The surface this binder covers is a greasy patch with polar edges. At its center, the target's V34, A35, V42, F46, P52 and L89 offer hydrophobic contact. On one side sits an acidic residue, E16, beside the exposed backbone of I13 and S15. On the other, the backbone of Q96, N97 and S99 is open to H-bonds, and K49 adds a positive charge near F46. The target is an RNA-binding protein from Aeromonas, and the sequence modelled may be only one domain of it.

Target sequence: MTNKKIFMIEALIKSEQAVDVFLVNGICLKGRLVAQTSGYLVLSDFMAKKAPQIIYRHAISTIVPIGAFDVESALVDPMLPECKQGEALLDAIMSQNLSTSVFMMNGIRLVGILVSQTEESFLMKVFNGCQEIRKAAIATIVPS

The binder is a 75-residue minibinder that uses two helices. In the starting model, helix 1 set F24 into the greasy center, with V20 and W21 nearby, while Q13 and R16 made H-bonds to the backbone around Q96 to S99. R32 on helix 1 and R48 and R52 on helix 2 surrounded the target's E16, and E62 paired with K49. Structures and binding outcomes alike were computed, and none of them has been tested at the bench.

Starting binder sequence: SAEREELIAQIGQLIRGTGVWRSFVIRAYRERLKRAKSKKEKKEIRRRLRRRLRLIAEDFNEKMRDLLEALAEAD

Predicted complex (target, then binder):
Amino acid sequence: MTNKKIFMIEALIKSEQAVDVFLVNGICLKGRLVAQTSGYLVLSDFMAKKAPQIIYRHAISTIVPIGAFDVESALVDPMLPECKQGEALLDAIMSQNLSTSVFMMNGIRLVGILVSQTEESFLMKVFNGCQEIRKAAIATIVPS
Amino acid sequence: SAEREELIAQIGQLIRGTGVWRSFVIRAYRERLKRAKSKKEKKEIRRRLRRRLRLIAEDFNEKMRDLLEALAEAD
């Protein structure tokens, strides 16, 4: 059997199966994968009524399904929807001026309003000023 | 008062945030429906959408009730 592309994230989004997402900084996030983009995943736990979380791919160590997982489903392209919905979420968070927590890779939590972005950074408005946040340093973004 | 103004701001955040999330969920499930191949699969997707929208509404109502009660008690 030759090498095949692995579609585990896609299979988990399609099944809506519960997962543990382990971050490189040792934090474990629980929920269900709802969407993905090239840069991040969207995690939500509707049963726990927790806010949705944007998780940057560079912050992820491993993703562990909770319960039985059919390994063969990770080897078949499930033909998931386009990633536009994930990008639209972040755009909406910014355009609606939602109070947002940005959890850094080092564990620090920044709170403010994400007002603009570039390829590499966000500009966040805080109490008495603003600050630039490098995307490479972000672990998760959690809107209110 | 400062407490009253903060509660009003939190209500605004709740309304806008719930709207953003609700719209995201509806769009995500509509895309899944477009790609579904069978009537059985479409029926399951619609059921999951209804359940998720109900959970969003329940969460909104609970949080809004708490904020309105706090606002009624502010100065």

The first variant carried R52->Q on helix 2. It was predicted to bind worse, so the starting design remained the current lead. R52 had formed a salt bridge with the target's E16, although it also sat close to a like charge, the target's R32. Q52 kept the contact with F46 but, being neutral, gave up the salt bridge. That loss may have contributed, though R32 and R48 of the binder still paired with E16, and small shifts elsewhere blur the explanation.

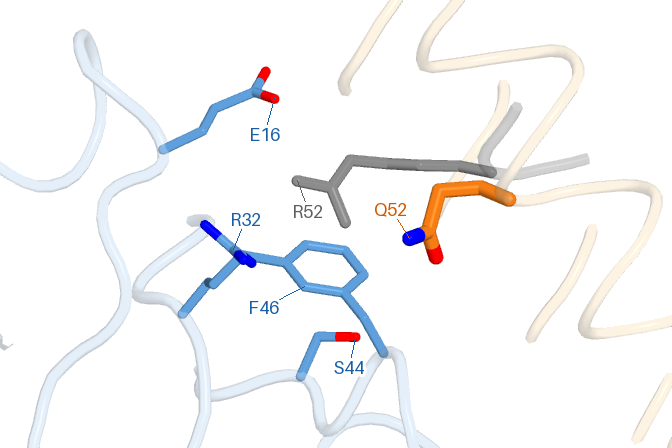
The R52->Q mutation near the target's E16, S44 and F46, with the old side chain in gray, the new one in orange and the target's residues in blue. Dashes in these pictures mark polar contacts in a single prediction; the text goes by what most predictions agree on, which may be fewer bonds.

Next came Q13->N and R27->G together, both on helix 1. This variant was a better predicted binder and became the current lead, with both mutations carried forward. Q13 had made H-bonds to the backbone of the target's N97 and S99; the shorter N13 made them to the backbone of S99 and S144 instead. Position 27 only grazed Q85 before and after. The contacts don't reveal which mutation helped, or whether both did.

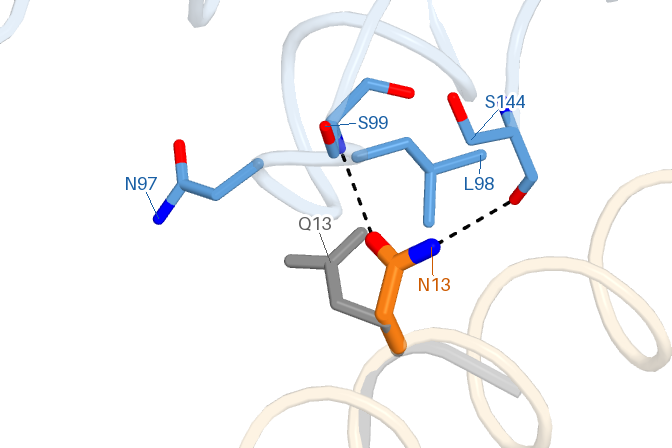
The Q13->N mutation beside the target's N97, L98, S99 and S144.

F24->M was then tried alone, in the middle of helix 1. Predicted binding was weaker, and F24 stayed. The phenylalanine had touched the target's V34, A35, V42, Q85 and L89, whereas M24 kept only V34 and Q85. Methionine is hydrophobic too, so greasiness alone was probably not enough; the likely loss was the contact area that the aromatic ring had supplied.

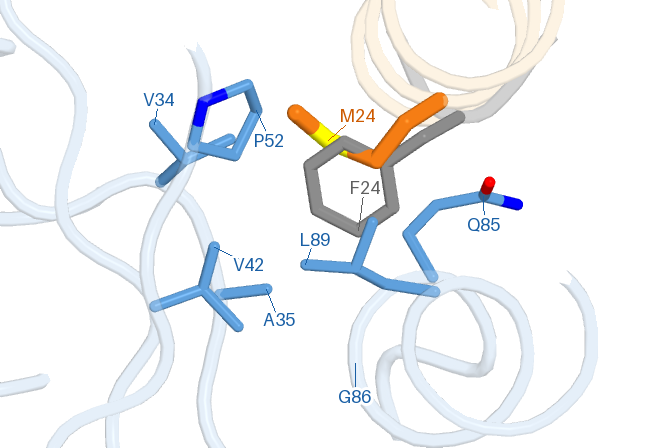
The F24->M mutation among the target's V34, A35, V42, P52, Q85 and L89.

The following variant combined R16->W on helix 1 with R52->S and E62->K on helix 2. It ranked far worse, and the current lead was unchanged. The model could no longer place this binder reliably, so there were no new contacts to read. Before, R16 had made H-bonds to the backbone of Q96 and N97, R52 had paired with E16, and E62 with K49. All three polar links were disturbed at once, and K62 would also set like charges against each other at K49, but the blame can't be divided.

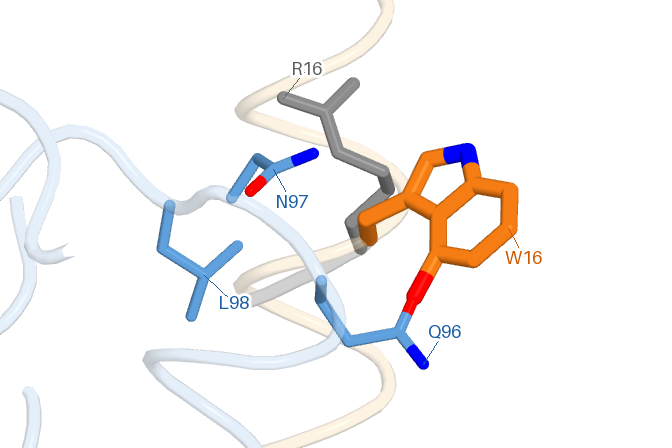
The R16->W mutation beside the target's Q96, N97 and L98.

A28->V, one turn along helix 1 from F24, was a single mutation. It was expected to be a stronger binder and became the new current lead. A28 had come only just within reach of the target's Q85, while V28 made a proper contact with it. The larger hydrophobic side chain probably covered a little more of the surface at the edge of the greasy center.

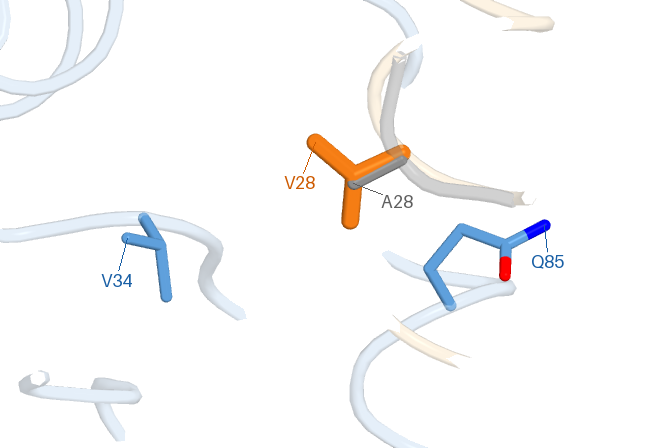
The A28->V mutation near the target's V34 and Q85.

Three mutations came next: V20->W on helix 1, with R48->D and R52->N on helix 2. The variant ranked far worse, again without a dependable placement, and nothing was carried forward. V20 had nestled against the target's A92, Q96 and L98. R48 had formed a salt bridge with E16 and an H-bond to the backbone of K14, and R52 had also paired with E16. Putting D48 near an acidic residue would be expected to replace attraction with repulsion, though the bulk of W20 may have mattered as well.

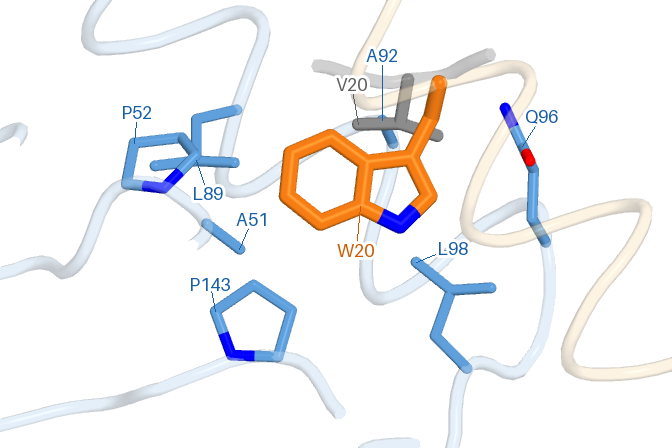
The V20->W mutation beside the target's L89, A92, Q96 and L98.

F24->R tested the central position again, by itself. It was predicted to bind far worse, and the current lead kept its phenylalanine. F24 was still in contact with V34, A35, V42, Q85 and L89, mostly hydrophobic residues of the target. The arginine variant had no trustworthy pose. A charged side chain would probably pay a heavy price for being buried there, with no acidic partner among those residues.

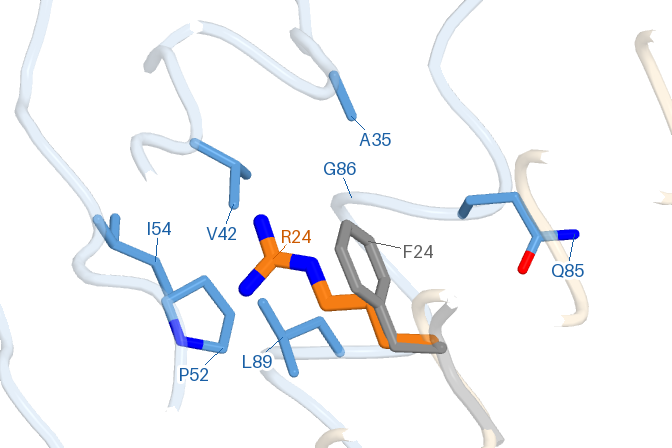
The F24->R mutation, laid onto the earlier design's pose, near the target's A35, V42, P52, Q85 and L89.

Another variant paired F24->D with R48->K. It too was a far poorer predicted binder, and neither mutation was kept. R48 had held the target's E16 through a salt bridge, and lysine preserves that positive charge. D24, by contrast, would place a negative charge among hydrophobic residues, so it is the likelier culprit, although the two changes were never separated.

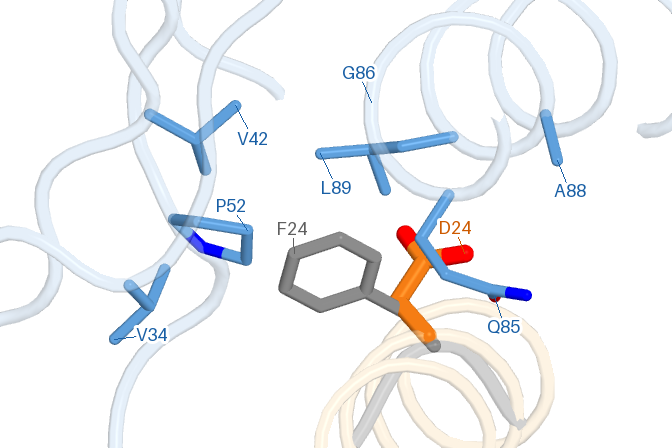
The F24->D mutation, laid onto the earlier design's pose, near the target's V34, V42, P52, Q85 and L89.

L55->Y, on helix 2, followed as a single mutation. Predicted binding was about the same, and the current lead stayed as it was. L55 had only a marginal contact with the target's K49, while Y55 settled against M47. Over on helix 1, E31 lost its contact with P81. The new contact may simply have been offset by such small losses.

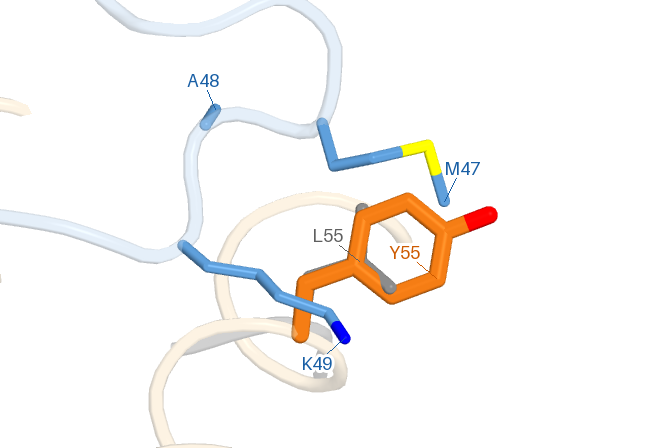
The L55->Y mutation beside the target's M47, A48 and K49.

The next variant changed helix 1 in three places: N13->D, G17->V and R35->K. It ranked worse and was set aside. N13 had made H-bonds to the backbone of the target's S99 and S144, but D13 kept no steady contact. V17 gained L98 and S144, which G17 had hardly reached, and K35 held on to P81 as R35 had. The lost H-bonds at position 13 are a plausible cause, but the variant doesn't isolate them.

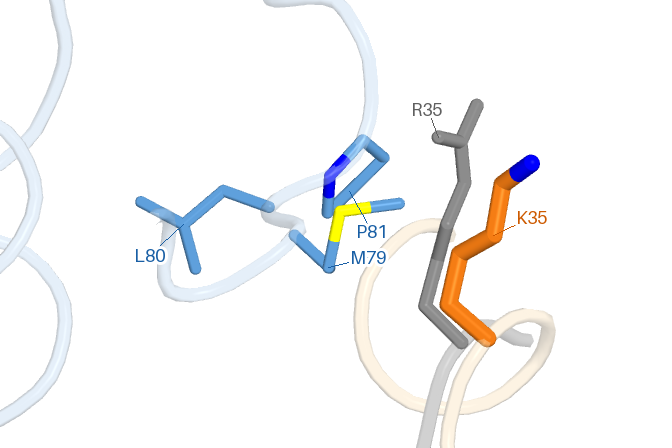
The R35->K mutation beside the target's M79, L80 and P81.

G17->A was then made alone. It was predicted to bind about as well as the current lead, which therefore did not change. A17 gained a contact with the target's L98 through its small methyl group, while W21 let go of S44. Taken by itself, filling this spot seemed to be tolerated rather than rewarded.

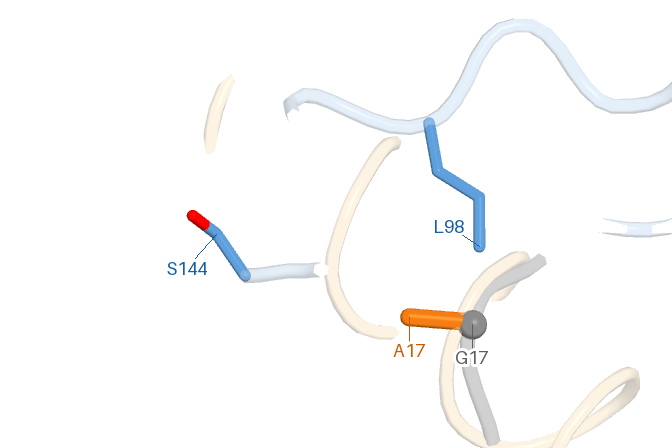
The G17->A mutation near the target's L98 and S144.

G17->A returned alongside W21->Y and R52->E. This variant was predicted to bind better, and all three mutations entered the current lead. A17 again met L98. W21 had lain against the target's S44, K50, A51 and P52; Y21 touched F46, A51, P52 and P143, a more hydrophobic set. E52 gave up the salt bridge with E16 and scarcely reached F46, so that pairing was evidently dispensable in this combination. Since G17->A had made little difference alone, the gain probably depended on one or both of the other mutations, but which one is unresolved.

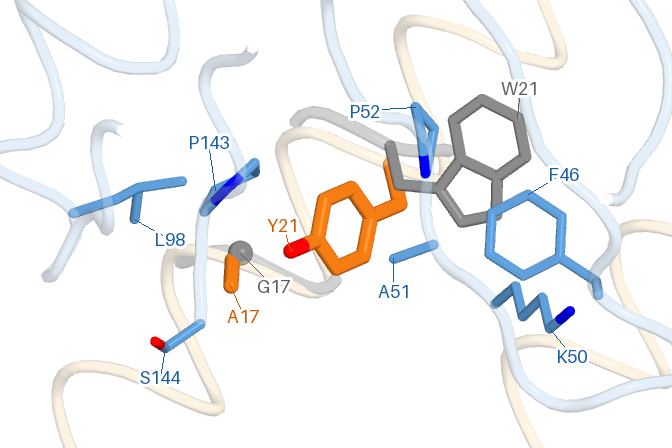
The W21->Y and G17->A mutations near the target's F46, A51, P52, L98 and P143.

On helix 2, R51->F and E52->D were introduced together. The result was a poorer predicted binder, and the current lead kept R51 and E52. F51 made a fuller contact with the target's M47 than R51 had, while D52 lost the faint touch on F46. Elsewhere, F24 lost A35, and Y29 lost both its H-bond to E16 and its contact with it. The local gain at M47 apparently didn't compensate for those losses.

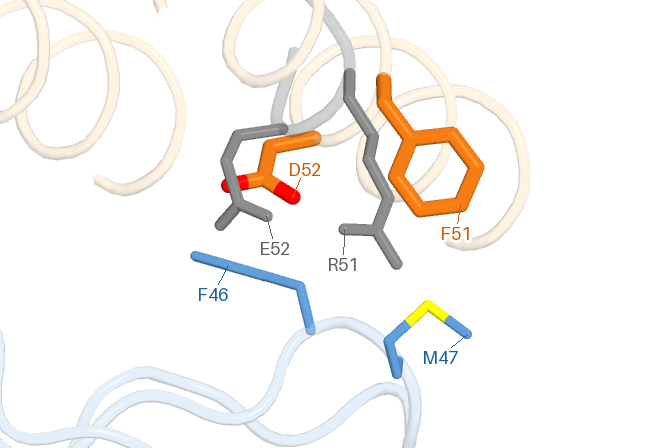
The R51->F and E52->D mutations near the target's F46 and M47.

A variant with F24->S, G27->N and I56->F came next. It ranked far worse, with no reliable placement on the target, and was dropped. F24 had by now added P52 to its contacts with V34, A35, V42, Q85 and L89. I56 had touched F46, and G27 had little contact at all. The small, polar S24 would leave much of that greasy center unfilled, which is a likely reason, though the other two changes may have contributed.

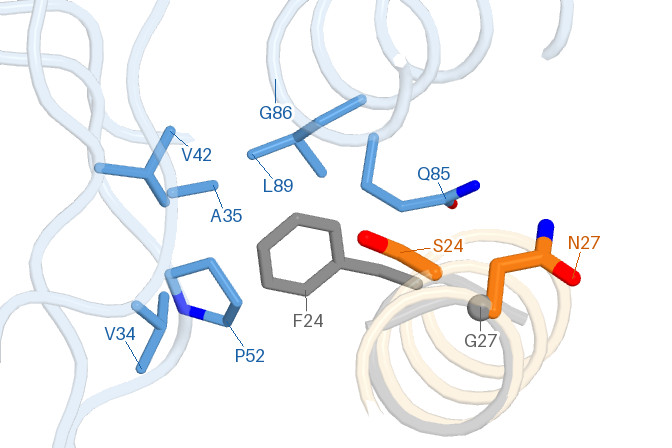
The F24->S and G27->N mutations, laid onto the earlier design's pose, near the target's V34, A35, V42, P52, Q85 and L89.

L55->Y was tried again, now on the updated lead. Predicted binding was once more about the same, and L55 stayed. This time both leucine and tyrosine contacted the target's F46 and M47, and the only listed loss was N13's contact with S99, apart from its H-bonds. Either side chain appears to suit this hydrophobic edge.

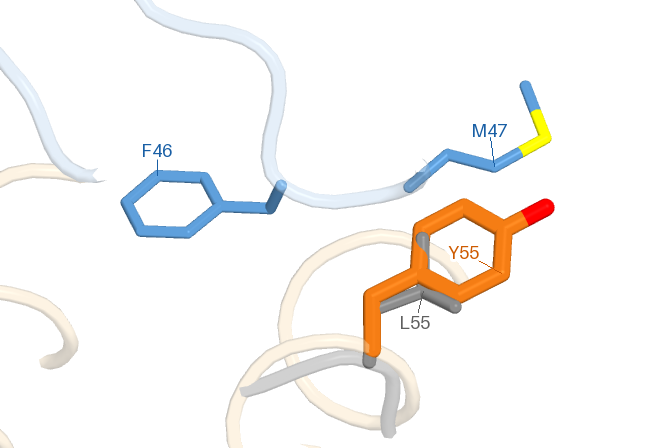
The L55->Y mutation beside the target's F46 and M47.

V20->E and Y21->I on helix 1 were combined with E62->Y on helix 2. The variant was predicted to bind far worse, and the current lead was retained. V20 had rested against A92, Q96 and L98, Y21 against F46, A51, P52 and P143, and E62 had paired with K49. The modelled pose was too uncertain to show replacements. E20 would bring a charge to a largely hydrophobic contact, a probable handicap, but any of the three could have done damage.

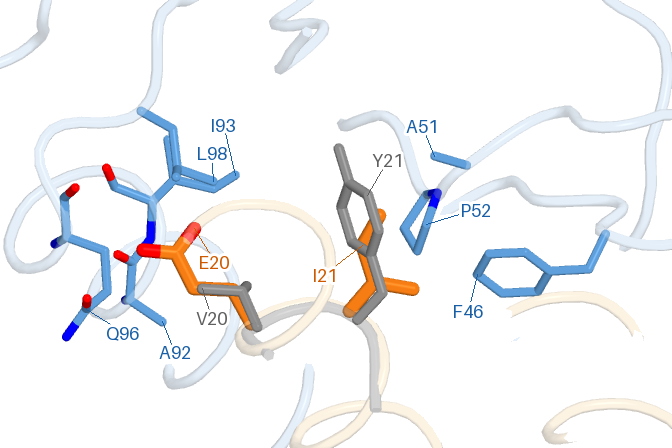
The Y21->I and V20->E mutations, laid onto the earlier design's pose, near the target's F46, A51, P52, A92, Q96 and L98.

The next variant joined N13->Q and R16->K on helix 1 to R48->E on helix 2. It ranked far worse and left the current lead in place. N13 and R16 had made H-bonds to the target's backbone at S99 and S144, and at Q96 and N97, respectively. R48 had formed a salt bridge with E16. E48 would turn that attraction into repulsion, the clearest chemical objection here, but without a dependable pose the individual effects remain unknown.

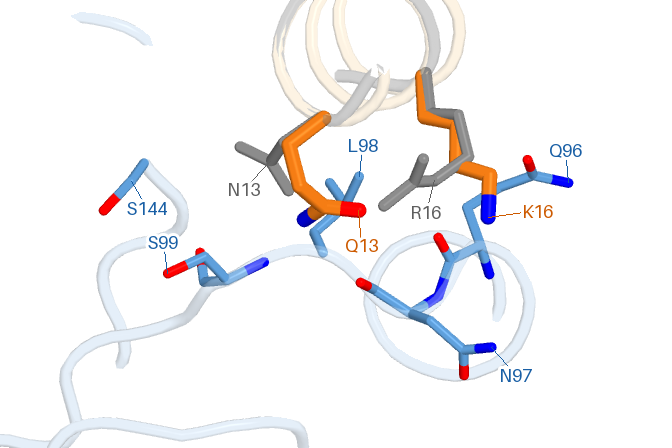
The N13->Q and R16->K mutations, laid onto the earlier design's pose, near the target's Q96, N97, L98, S99 and S144.

S23->Y, F24->Q and E31->W were grouped on helix 1. Predicted binding was far weaker, and none was carried forward. S23 had only brushed Q85, and E31 had been peripheral to P81 and E82, whereas F24 had filled the greasy center. Q24 would put a polar group there, a likely problem, although the two bulky aromatics can't be cleared of blame.

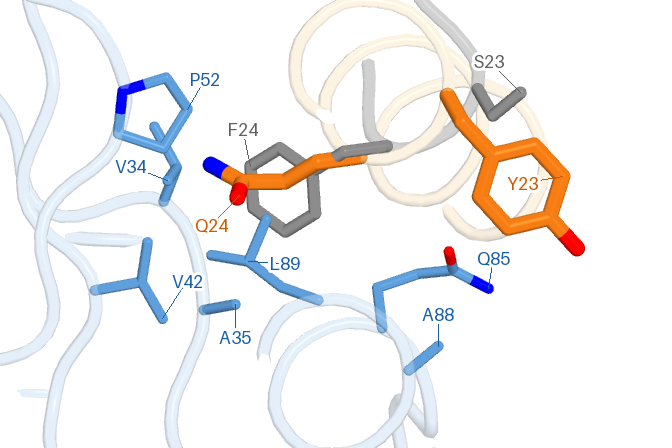
The F24->Q and S23->Y mutations, laid onto the earlier design's pose, near the target's V34, A35, V42, P52, Q85 and L89.

N13->D and E31->Y were then tested as a pair. The variant ranked worse, so the current lead held. Y31 gained an H-bond to the backbone of the target's P81 and contacts with P81 and C83. D13, however, lost the H-bonds to S99 and S144, and R16 lost its H-bond to the backbone of N97. Those polar losses may have outweighed the gain at position 31.

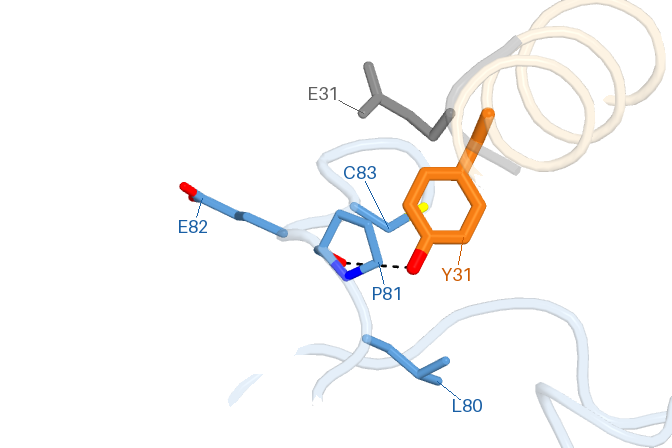
The E31->Y mutation beside the target's L80, P81, E82 and C83.

The overall best was therefore the variant that brought in A17, Y21 and E52, on top of N13, G27 and V28. It was predicted to bind far better than the starting design, in a confidently modelled complex.

Final binder sequence: SAEREELIAQIGNLIRATGVYRSFVIGVYRERLKRAKSKKEKKEIRRRLRRELRLIAEDFNEKMRDLLEALAEAD

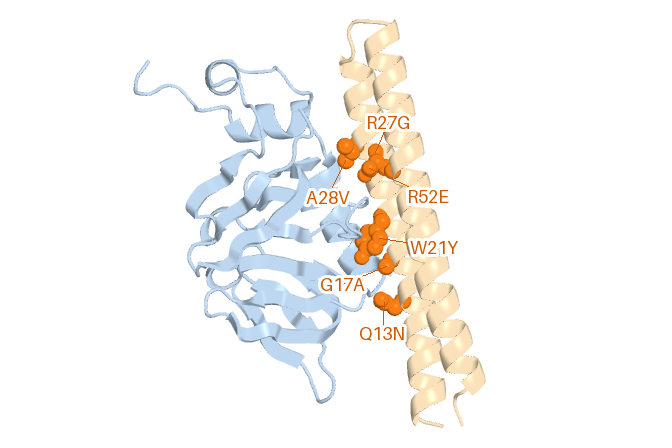
The whole final complex, with the target in pale blue, the binder in pale orange and the side chains that differ from the start as orange spheres.

What the predictions favor for this target is, first, a large aromatic side chain in the greasy center. F24 was the most clearly supported position: methionine alone weakened predicted binding, arginine alone was far worse, and every variant with D, S or Q there also fared far worse, though in company. Around it, V28 was supported by a single mutation, and Y21 belonged to a successful combination. V20 fits its hydrophobic surroundings, and the variants with W or E there did badly, but never as single changes. Position 55 accepted either leucine or tyrosine, and A17 was neutral alone.

At the polar edges, the predictions favor N13 and R16 reaching the backbone from Q96 to S99 and at S144. Aspartate at 13 appeared in two weaker variants, each with other mutations. Near the target's E16, positive charge at R32 and R48 makes chemical sense, and acidic residues at 48 are best avoided, though they too were tested only in combinations. Position 52 is less simple: glutamine alone was worse, yet glutamate was part of the best design, so a salt bridge from there isn't essential. E62 suits K49, and its replacements failed only alongside other changes. The safest course is to keep the center aromatic and hydrophobic, keep charge out of it, and match the charges at the rim.